Interviewer: What surface of the target does the binder cover?

Designer: A patch of loops and short helical stretches on 7,8-dihydroneopterin aldolase from Cyanophyceae, where aromatic and proline side chains mix with acidic ones. The binder is a nanobody. All structures and binding effects here are computed estimates, which only experiments could confirm.

Interviewer: Both chains are numbered sequentially, without an antibody scheme.

The target: MDILHVKGIRGYGYTGYFDAEQSLGQWFEVDLTFWLDLSVAGKSDDLDDTLDYGQAATITQEIIKTSKFKMVERLADAIATAMLDLDPVDKVKVCLTKCQPPIPEFEGEIQLEIVRSRS

The starting nanobody: EVQLVESGGGLVQPGGSLRLSCTTSTSISSFSFVGWYRQAPGKQRELVASIDFRGRIVYADSMKGRFTISRDNARNTVFLEMNNLTTEDTAVYYCNAALALGVSIPAEYWGQGTQVTVSS

This is the structural model for those sequences.
Amino acid sequence: MDILHVKGIRGYGYTGYFDAEQSLGQWFEVDLTFWLDLSVAGKSDDLDDTLDYGQAATITQEIIKTSKFKMVERLADAIATAMLDLDPVDKVKVCLTKCQPPIPEFEGEIQLEIVRSRS
Amino acid sequence: EVQLVESGGGLVQPGGSLRLSCTTSTSISSFSFVGWYRQAPGKQRELVASIDFRGRIVYADSMKGRFTISRDNARNTVFLEMNNLTTEDTAVYYCNAALALGVSIPAEYWGQGTQVTVSS
């Protein structure tokens, strides 16, 4: 199984538990990791034989921008579900970062990492 | 236990003004958000205004330009200045403080509410 990364997908989103959090919004960053077979595209030199990673990034960015969930777990799951709908994705890891969490005196990030597979 | 105590509600004529106060038992700078909600009879509770620990302010669109939120960190007090009041502003106003402890562990605290009645 080969691995393809799509890193640094940033979007200003409105997912958050509190009403004011949802109104103000915040930056999210997503890294995607795909497990797939890249050998066919490596031999054929054909765009149709690989993942459309531009589409993966665009769909992810749109989900960040338009979703208004309470929980970041739900946002990450929505992204993973959308990625598993793409051919030829069988397994994806979603790494979702809350870049400036609303935690007083905390200057770090909050990061959630989930792995999902086609059932 | 975190306690929030509202004051300043009452009866006012249309076009009038009121200032609500909320005093917290804990430093207001330790909360992610502190602010005001209101609930009119038969309506859902709605956000009026909130201020985050960084000083960013949110107003509901219908209150923009008429209401001003502010805080006094030394006195652990948040204020709502309400101007040009109409009968549609009649509601119970609640102080709210929210603390985000991460992505999945929220805490919210509510005052008991203060009635604002706008009538001629």

How do they meet?

Designer: The binder's CDR1 lies against target Phe18, Ala20, Glu21 and Pro102. CDR2 covers Ser23, Leu24 and Pro102 through Pro104, while CDR3 reaches Tyr17, Phe18, Val72 and Ile110. Each mutant is compared with the incumbent, the best design so far.

Interviewer: Take the binder's CDR3, with tryptophan in place of Val103 and valine in place of Ala107.

Designer: The pair is computed to be about neutral, so the incumbent stays. Tryptophan keeps valine's contacts with target Val72 and Ile110 and adds Glu73, Gln111 and Leu112, yet the wider footprint brings no evident gain. Position 107 only grazes target Phe18 either way.

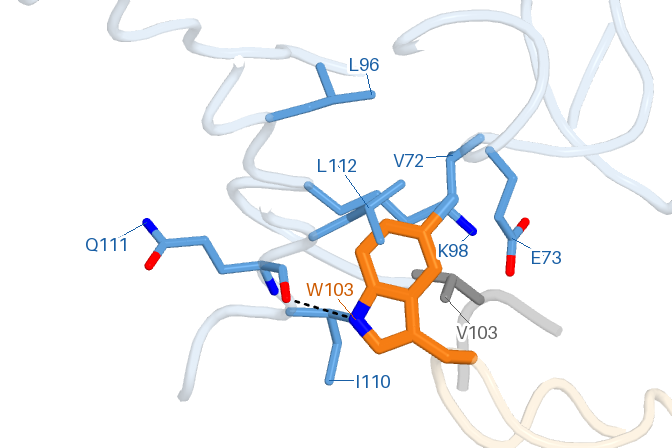
Tryptophan in place of Val103 near target Val72, Glu73 and Ile110, with the old side chain gray, the new one orange and target residues blue. Dashes in these pictures mark polar contacts in a single prediction; some don't hold up in repeat predictions, and the text doesn't count them.

Interviewer: What about aspartate in place of Ala98 and tyrosine in place of Pro106, also in CDR3?

Designer: This mutant is computed to be favorable and becomes the incumbent. Position 98 still meets target Phe18, and 106 still meets Tyr17 and Phe18, where an aromatic ring plausibly fits better, though neither substitution can be credited alone. Binder Phe33 trades target Pro102 for Leu24, and binder Leu99 gains Pro104. Binder Tyr37 loses its hydrogen bond to Asp19, and Asp52 leaves Leu24.

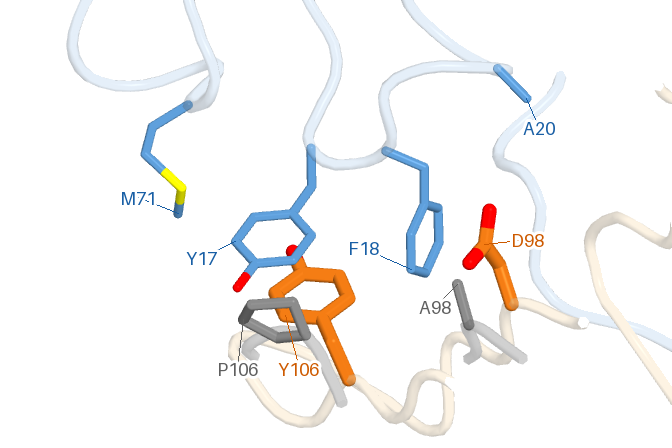
Tyrosine in place of Pro106 and aspartate in place of Ala98, with target Tyr17 and Phe18.

Interviewer: And asparagine in place of that Asp98, with aspartate in place of Leu99?

Designer: Together they are computed to be unfavorable. Asparagine stays against target Phe18, but Asp99 gives up leucine's contact with Pro104 and merely brushes Phe18. Losing that nonpolar contact may be the cost, even though binder Tyr37 recovers its hydrogen bond to Asp19.

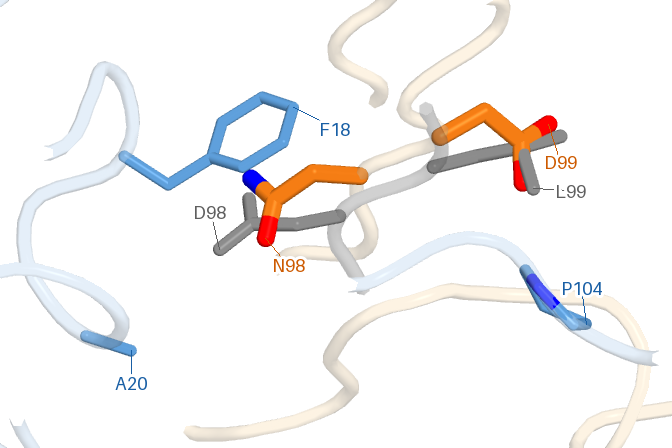
Asparagine in place of Asp98 and aspartate in place of Leu99, with target Phe18 and Pro104.

Interviewer: How about isoleucine in place of Ser104 and phenylalanine in place of Tyr106?

Designer: The computed effect is negligible, and neither is kept. Serine skims target Met71, while isoleucine finds no lasting partner. Phenylalanine still rests against target Tyr17 and Phe18, suggesting that the ring matters more there than the hydroxyl.

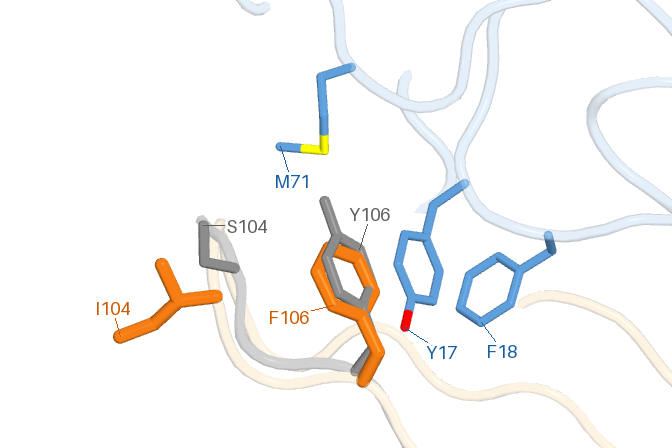
Phenylalanine in place of Tyr106 and isoleucine in place of Ser104, with target Tyr17, Phe18 and Met71.

Interviewer: Suppose the binder has glutamine in place of Arg56 in CDR2, and glutamine in place of Ala100 in CDR3.

Designer: That is computed to be favorable, and both carry forward. Position 56 keeps target Leu24 while shedding a positive charge. The longer side chain at 100 keeps target Phe18 and exchanges Pro102 for Ile103. It may fill that space better, but the two effects cannot be separated.

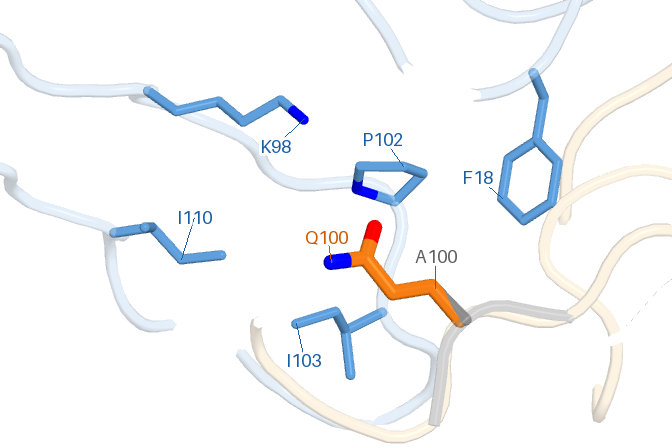
Glutamine in place of Ala100, with target Phe18, Pro102 and Ile103.

Interviewer: What follows from tyrosine in place of Asp98 and isoleucine in place of Ala107?

Designer: The combination is computed to be strongly unfavorable. Tyrosine still touches target Phe18, while isoleucine loses alanine's faint contact with it. The added bulk might crowd CDR3, but the contacts alone do not explain so large a drop.

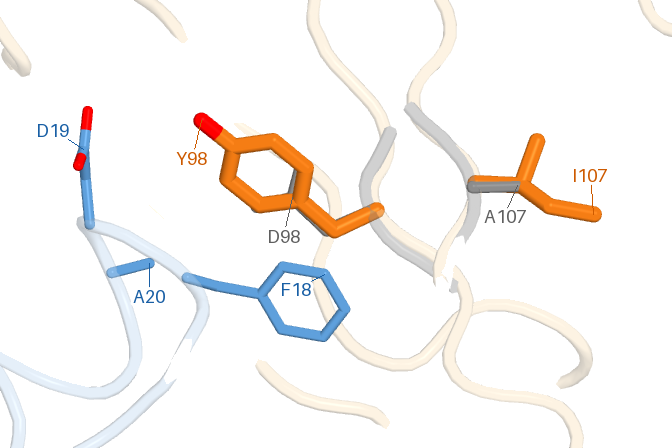
Tyrosine in place of Asp98 and isoleucine in place of Ala107, with target Phe18, Asp19 and Ala20.

Interviewer: Consider alanine in place of Phe33 in CDR1, with phenylalanine in place of Tyr106.

Designer: This is computed to be highly unfavorable, and no reliable bound arrangement emerges. In the incumbent, Phe33 spans target Phe18, Ala20, Glu21, Leu24 and Pro102, far beyond a methyl group's reach. Since Phe106 appears tolerated in the earlier pairing, suspicion falls on the alanine.

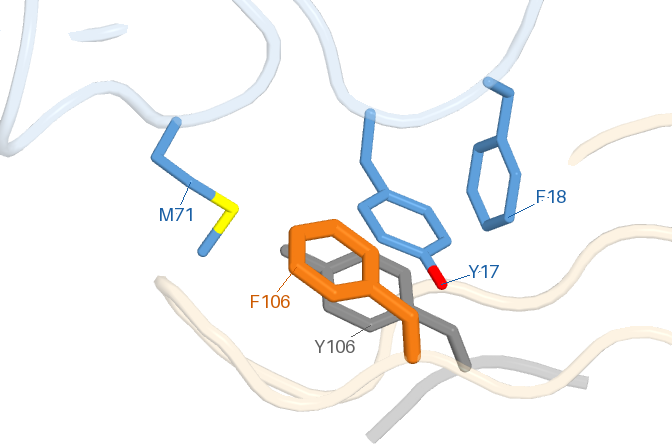
Phenylalanine in place of Tyr106, with target Tyr17, Phe18 and Met71.

Interviewer: And leucine in place of Phe33, with glycine in place of Phe53 in CDR2?

Designer: Those substitutions are computed to be very unfavorable. Leucine holds target Phe18, Ala20 and Glu21 but misses Leu24 and Pro102. Glycine abandons Phe53's contacts with target Pro102, Ile103 and Pro104, where an aromatic face suits the proline rings. Binder Tyr37 gains a hydrogen bond to the Ala20 backbone and Asp52 regains Leu24, apparently without compensating.

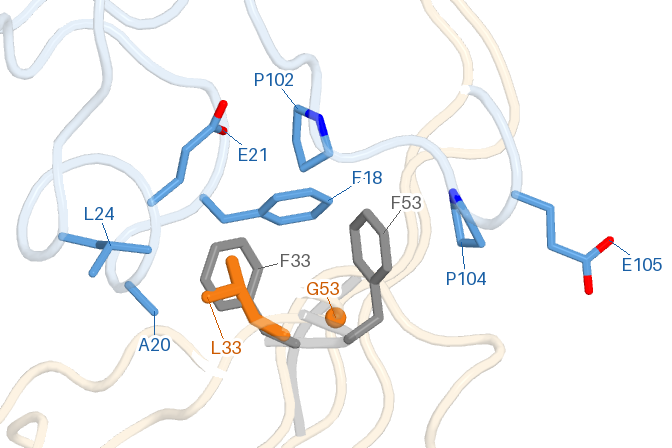
Leucine in place of Phe33 and glycine in place of Phe53, with target Phe18, Leu24, Pro102 and Pro104.

Interviewer: What does asparagine in place of Phe33 do by itself?

Designer: It is computed to be sharply unfavorable. The small polar amide only skims target Phe18 and Ala20. Binder Tyr37 bonds to Asp19 and binder Gln100 gains Pro102, but this lone substitution suggests that neither makes up for the ring's broad, largely nonpolar contact.

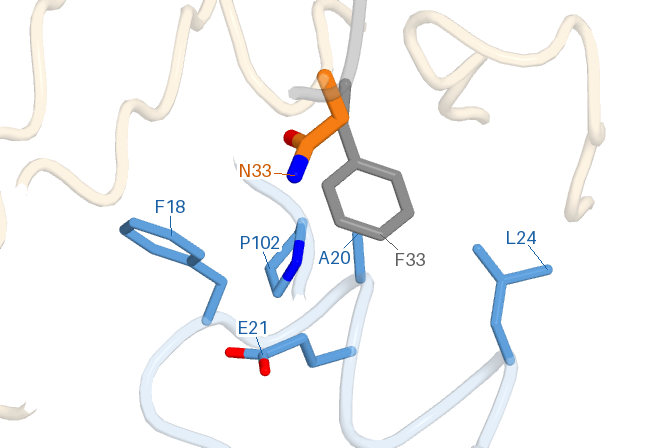
Asparagine in place of Phe33, with target Phe18, Ala20, Glu21, Leu24 and Pro102.

Interviewer: Take phenylalanine in place of Ser32 in CDR1, and methionine in place of the binder's Gln100.

Designer: The result is computed to be markedly unfavorable. Phe32 touches target Phe18, Glu21 and Pro102 but loses serine's hydrogen bond to the Pro102 backbone. Methionine trades target Phe18 and Ile103 for Pro102. Binder Phe33 loses Phe18, and Leu99 loses Pro104. Binder Arg54 shifts its hydrogen bond from the Pro101 backbone to the target's Gln100, and binder Ser104 gains one to Glu73. The bulky ring may be displacing its neighbors, though methionine could contribute.

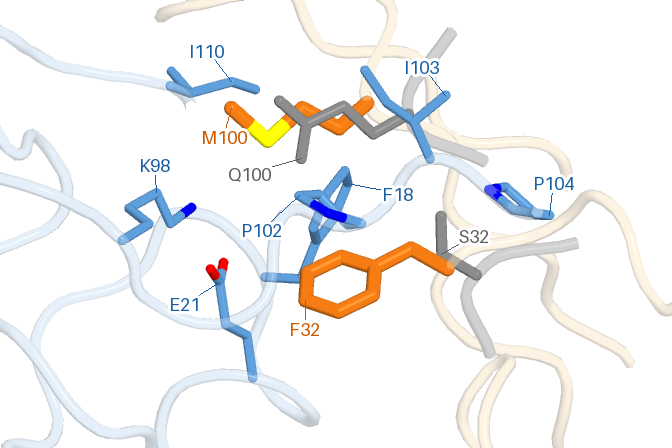
Methionine in place of binder Gln100 and phenylalanine in place of Ser32, with target Phe18, Glu21, Pro102 and Ile103.

Interviewer: How does proline in place of Val58, in CDR2, fare?

Designer: It is computed to make little difference, so valine stays. Proline keeps target Ser23 and Leu24 and adds Ala20, while binder Gln100 picks up Pro102. Either compact nonpolar side chain seems adequate here.

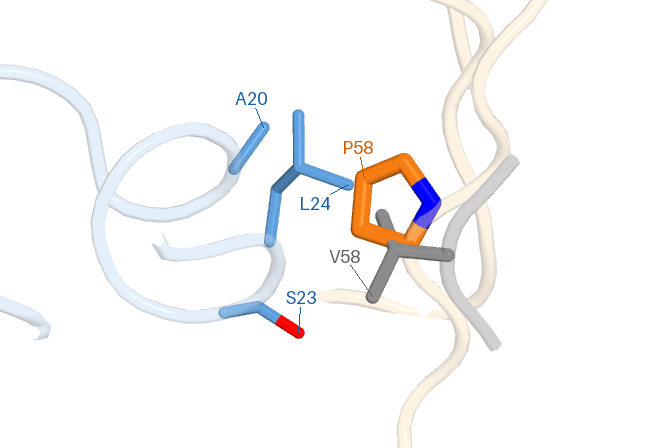
Proline in place of Val58, with target Ala20, Ser23 and Leu24.

Interviewer: And glycine in place of Ser30 with valine in place of Phe33, both in CDR1?

Designer: They are computed to be heavily unfavorable, leaving the binder's placement uncertain. Ser30 only brushes target Pro104 in the incumbent, so the likelier cause is that valine, though nonpolar, cannot span Phe18 to Pro102. Glycine might also loosen the loop.

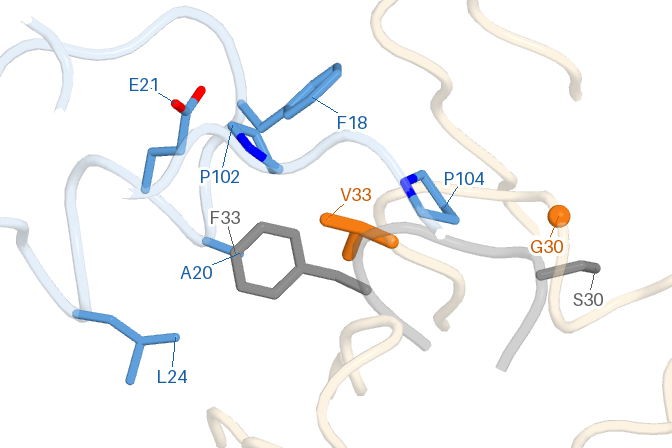
Valine in place of Phe33 and glycine in place of Ser30, with target Phe18, Leu24, Pro102 and Pro104.

Interviewer: What about phenylalanine in place of the binder's Gln100?

Designer: That substitution is computed to be unfavorable. The ring meets target Phe18 and Ile103 just as glutamine does, but binder Leu99 loses Pro104 and binder Val103 loses Ile110. A rigid, bulky side chain may nudge the surrounding loop out of position.

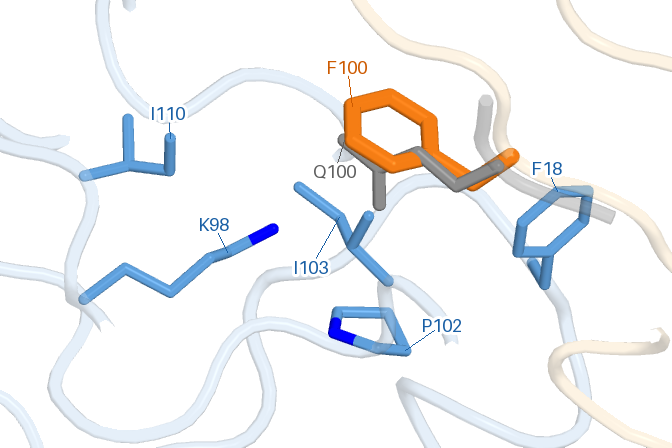
Phenylalanine in place of binder Gln100, with target Phe18, Pro102, Ile103 and Ile110.

Interviewer: Suppose we have arginine in place of Ser32 and glutamine in place of Phe53.

Designer: This mutant is computed to be severely unfavorable, with no dependable docking. It removes both the serine that bonds to the target's Pro102 backbone and the ring covering Pro102 through Pro104. Long polar side chains probably suit that loop poorly, but either could be responsible.

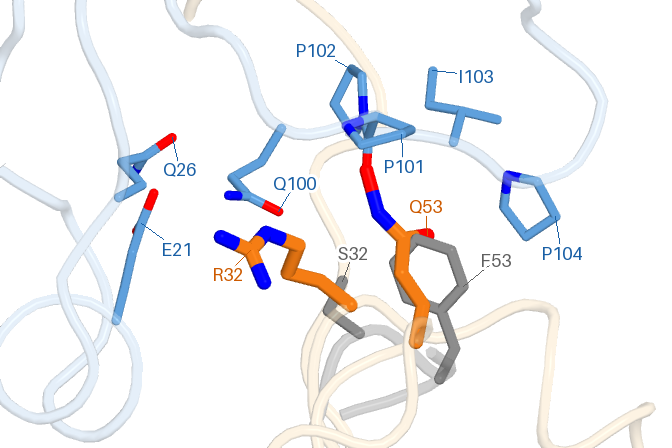
Glutamine in place of Phe53 and arginine in place of Ser32, with target Pro102, Ile103 and Pro104.

Interviewer: And glutamate in place of Phe33, with phenylalanine in place of Leu101 in CDR3?

Designer: The pair is computed to be strongly unfavorable, and the model cannot settle on a convincing complex. Glutamate would put a negative charge near target Glu21 and among nonpolar side chains. Leu101 hardly reaches target Ile103 in the incumbent, and its replacement's effect is unknown.

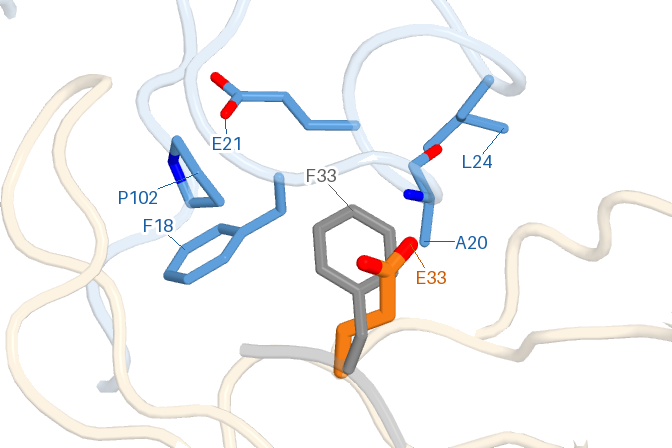
Glutamate in place of Phe33, laid onto the incumbent's pose, with target Phe18, Glu21, Leu24 and Pro102.

Interviewer: What happens with tyrosine in place of Ser104?

Designer: It is computed to be favorable and becomes the incumbent. Serine has no stable target contact at this stage, whereas tyrosine lies against target Met71 and Glu73 and hydrogen bonds to Glu73. Its length and polar tip plausibly supply what isoleucine, which finds no partner here, lacks.

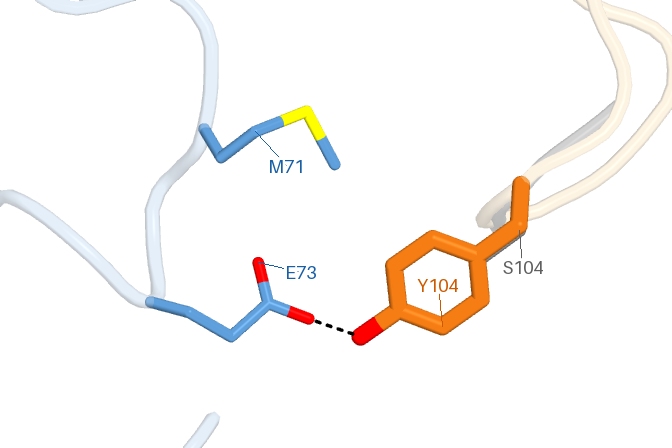
Tyrosine in place of Ser104, with target Met71 and Glu73.

Interviewer: Which design is best overall?

Designer: That one, which carries Gln56, Asp98, Gln100, Tyr104 and Tyr106. It is predicted to bind far better than the start, with a confidently modelled interface.

Its sequence: EVQLVESGGGLVQPGGSLRLSCTTSTSISSFSFVGWYRQAPGKQRELVASIDFRGQIVYADSMKGRFTISRDNARNTVFLEMNNLTTEDTAVYYCNADLQLGVYIYAEYWGQGTQVTVSS

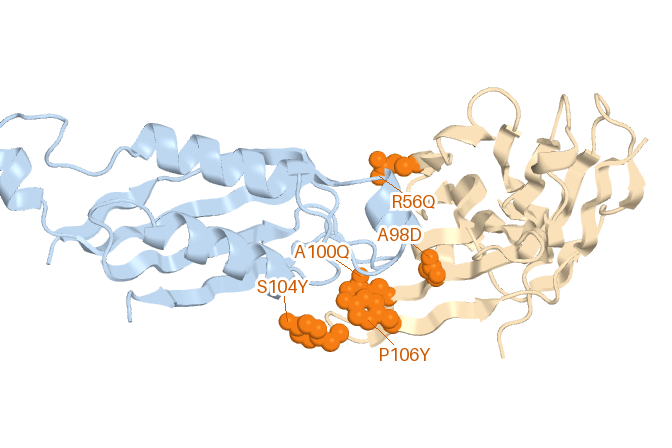
The final complex, with the target pale blue, the binder pale orange and side chains that differ from the start as orange spheres.

Interviewer: So what does this target want from a binder?

Designer: The predictions favor aromatic coverage of its nonpolar patches. Binder Phe33 has the firmest support, bridging target Phe18, Leu24 and Pro102, and Tyr104 adds a ring and a hydrogen bond at Met71 and Glu73. Evidence from paired substitutions also favors Phe53 over the proline-rich loop, an aromatic at 106 against Tyr17 and Phe18, and nonpolar Leu99 against Pro104.

Between those rings, the predictions favor modest side chains on the binder: serine at 32 for its backbone hydrogen bond, aspartate at 98, and glutamine at 56 and 100, with something compact at 58. They argue against replacing Phe33 with anything smaller or polar, against phenylalanine at 100 and, less certainly, against bulk at 32 or 98 and against stripping the ring from 53.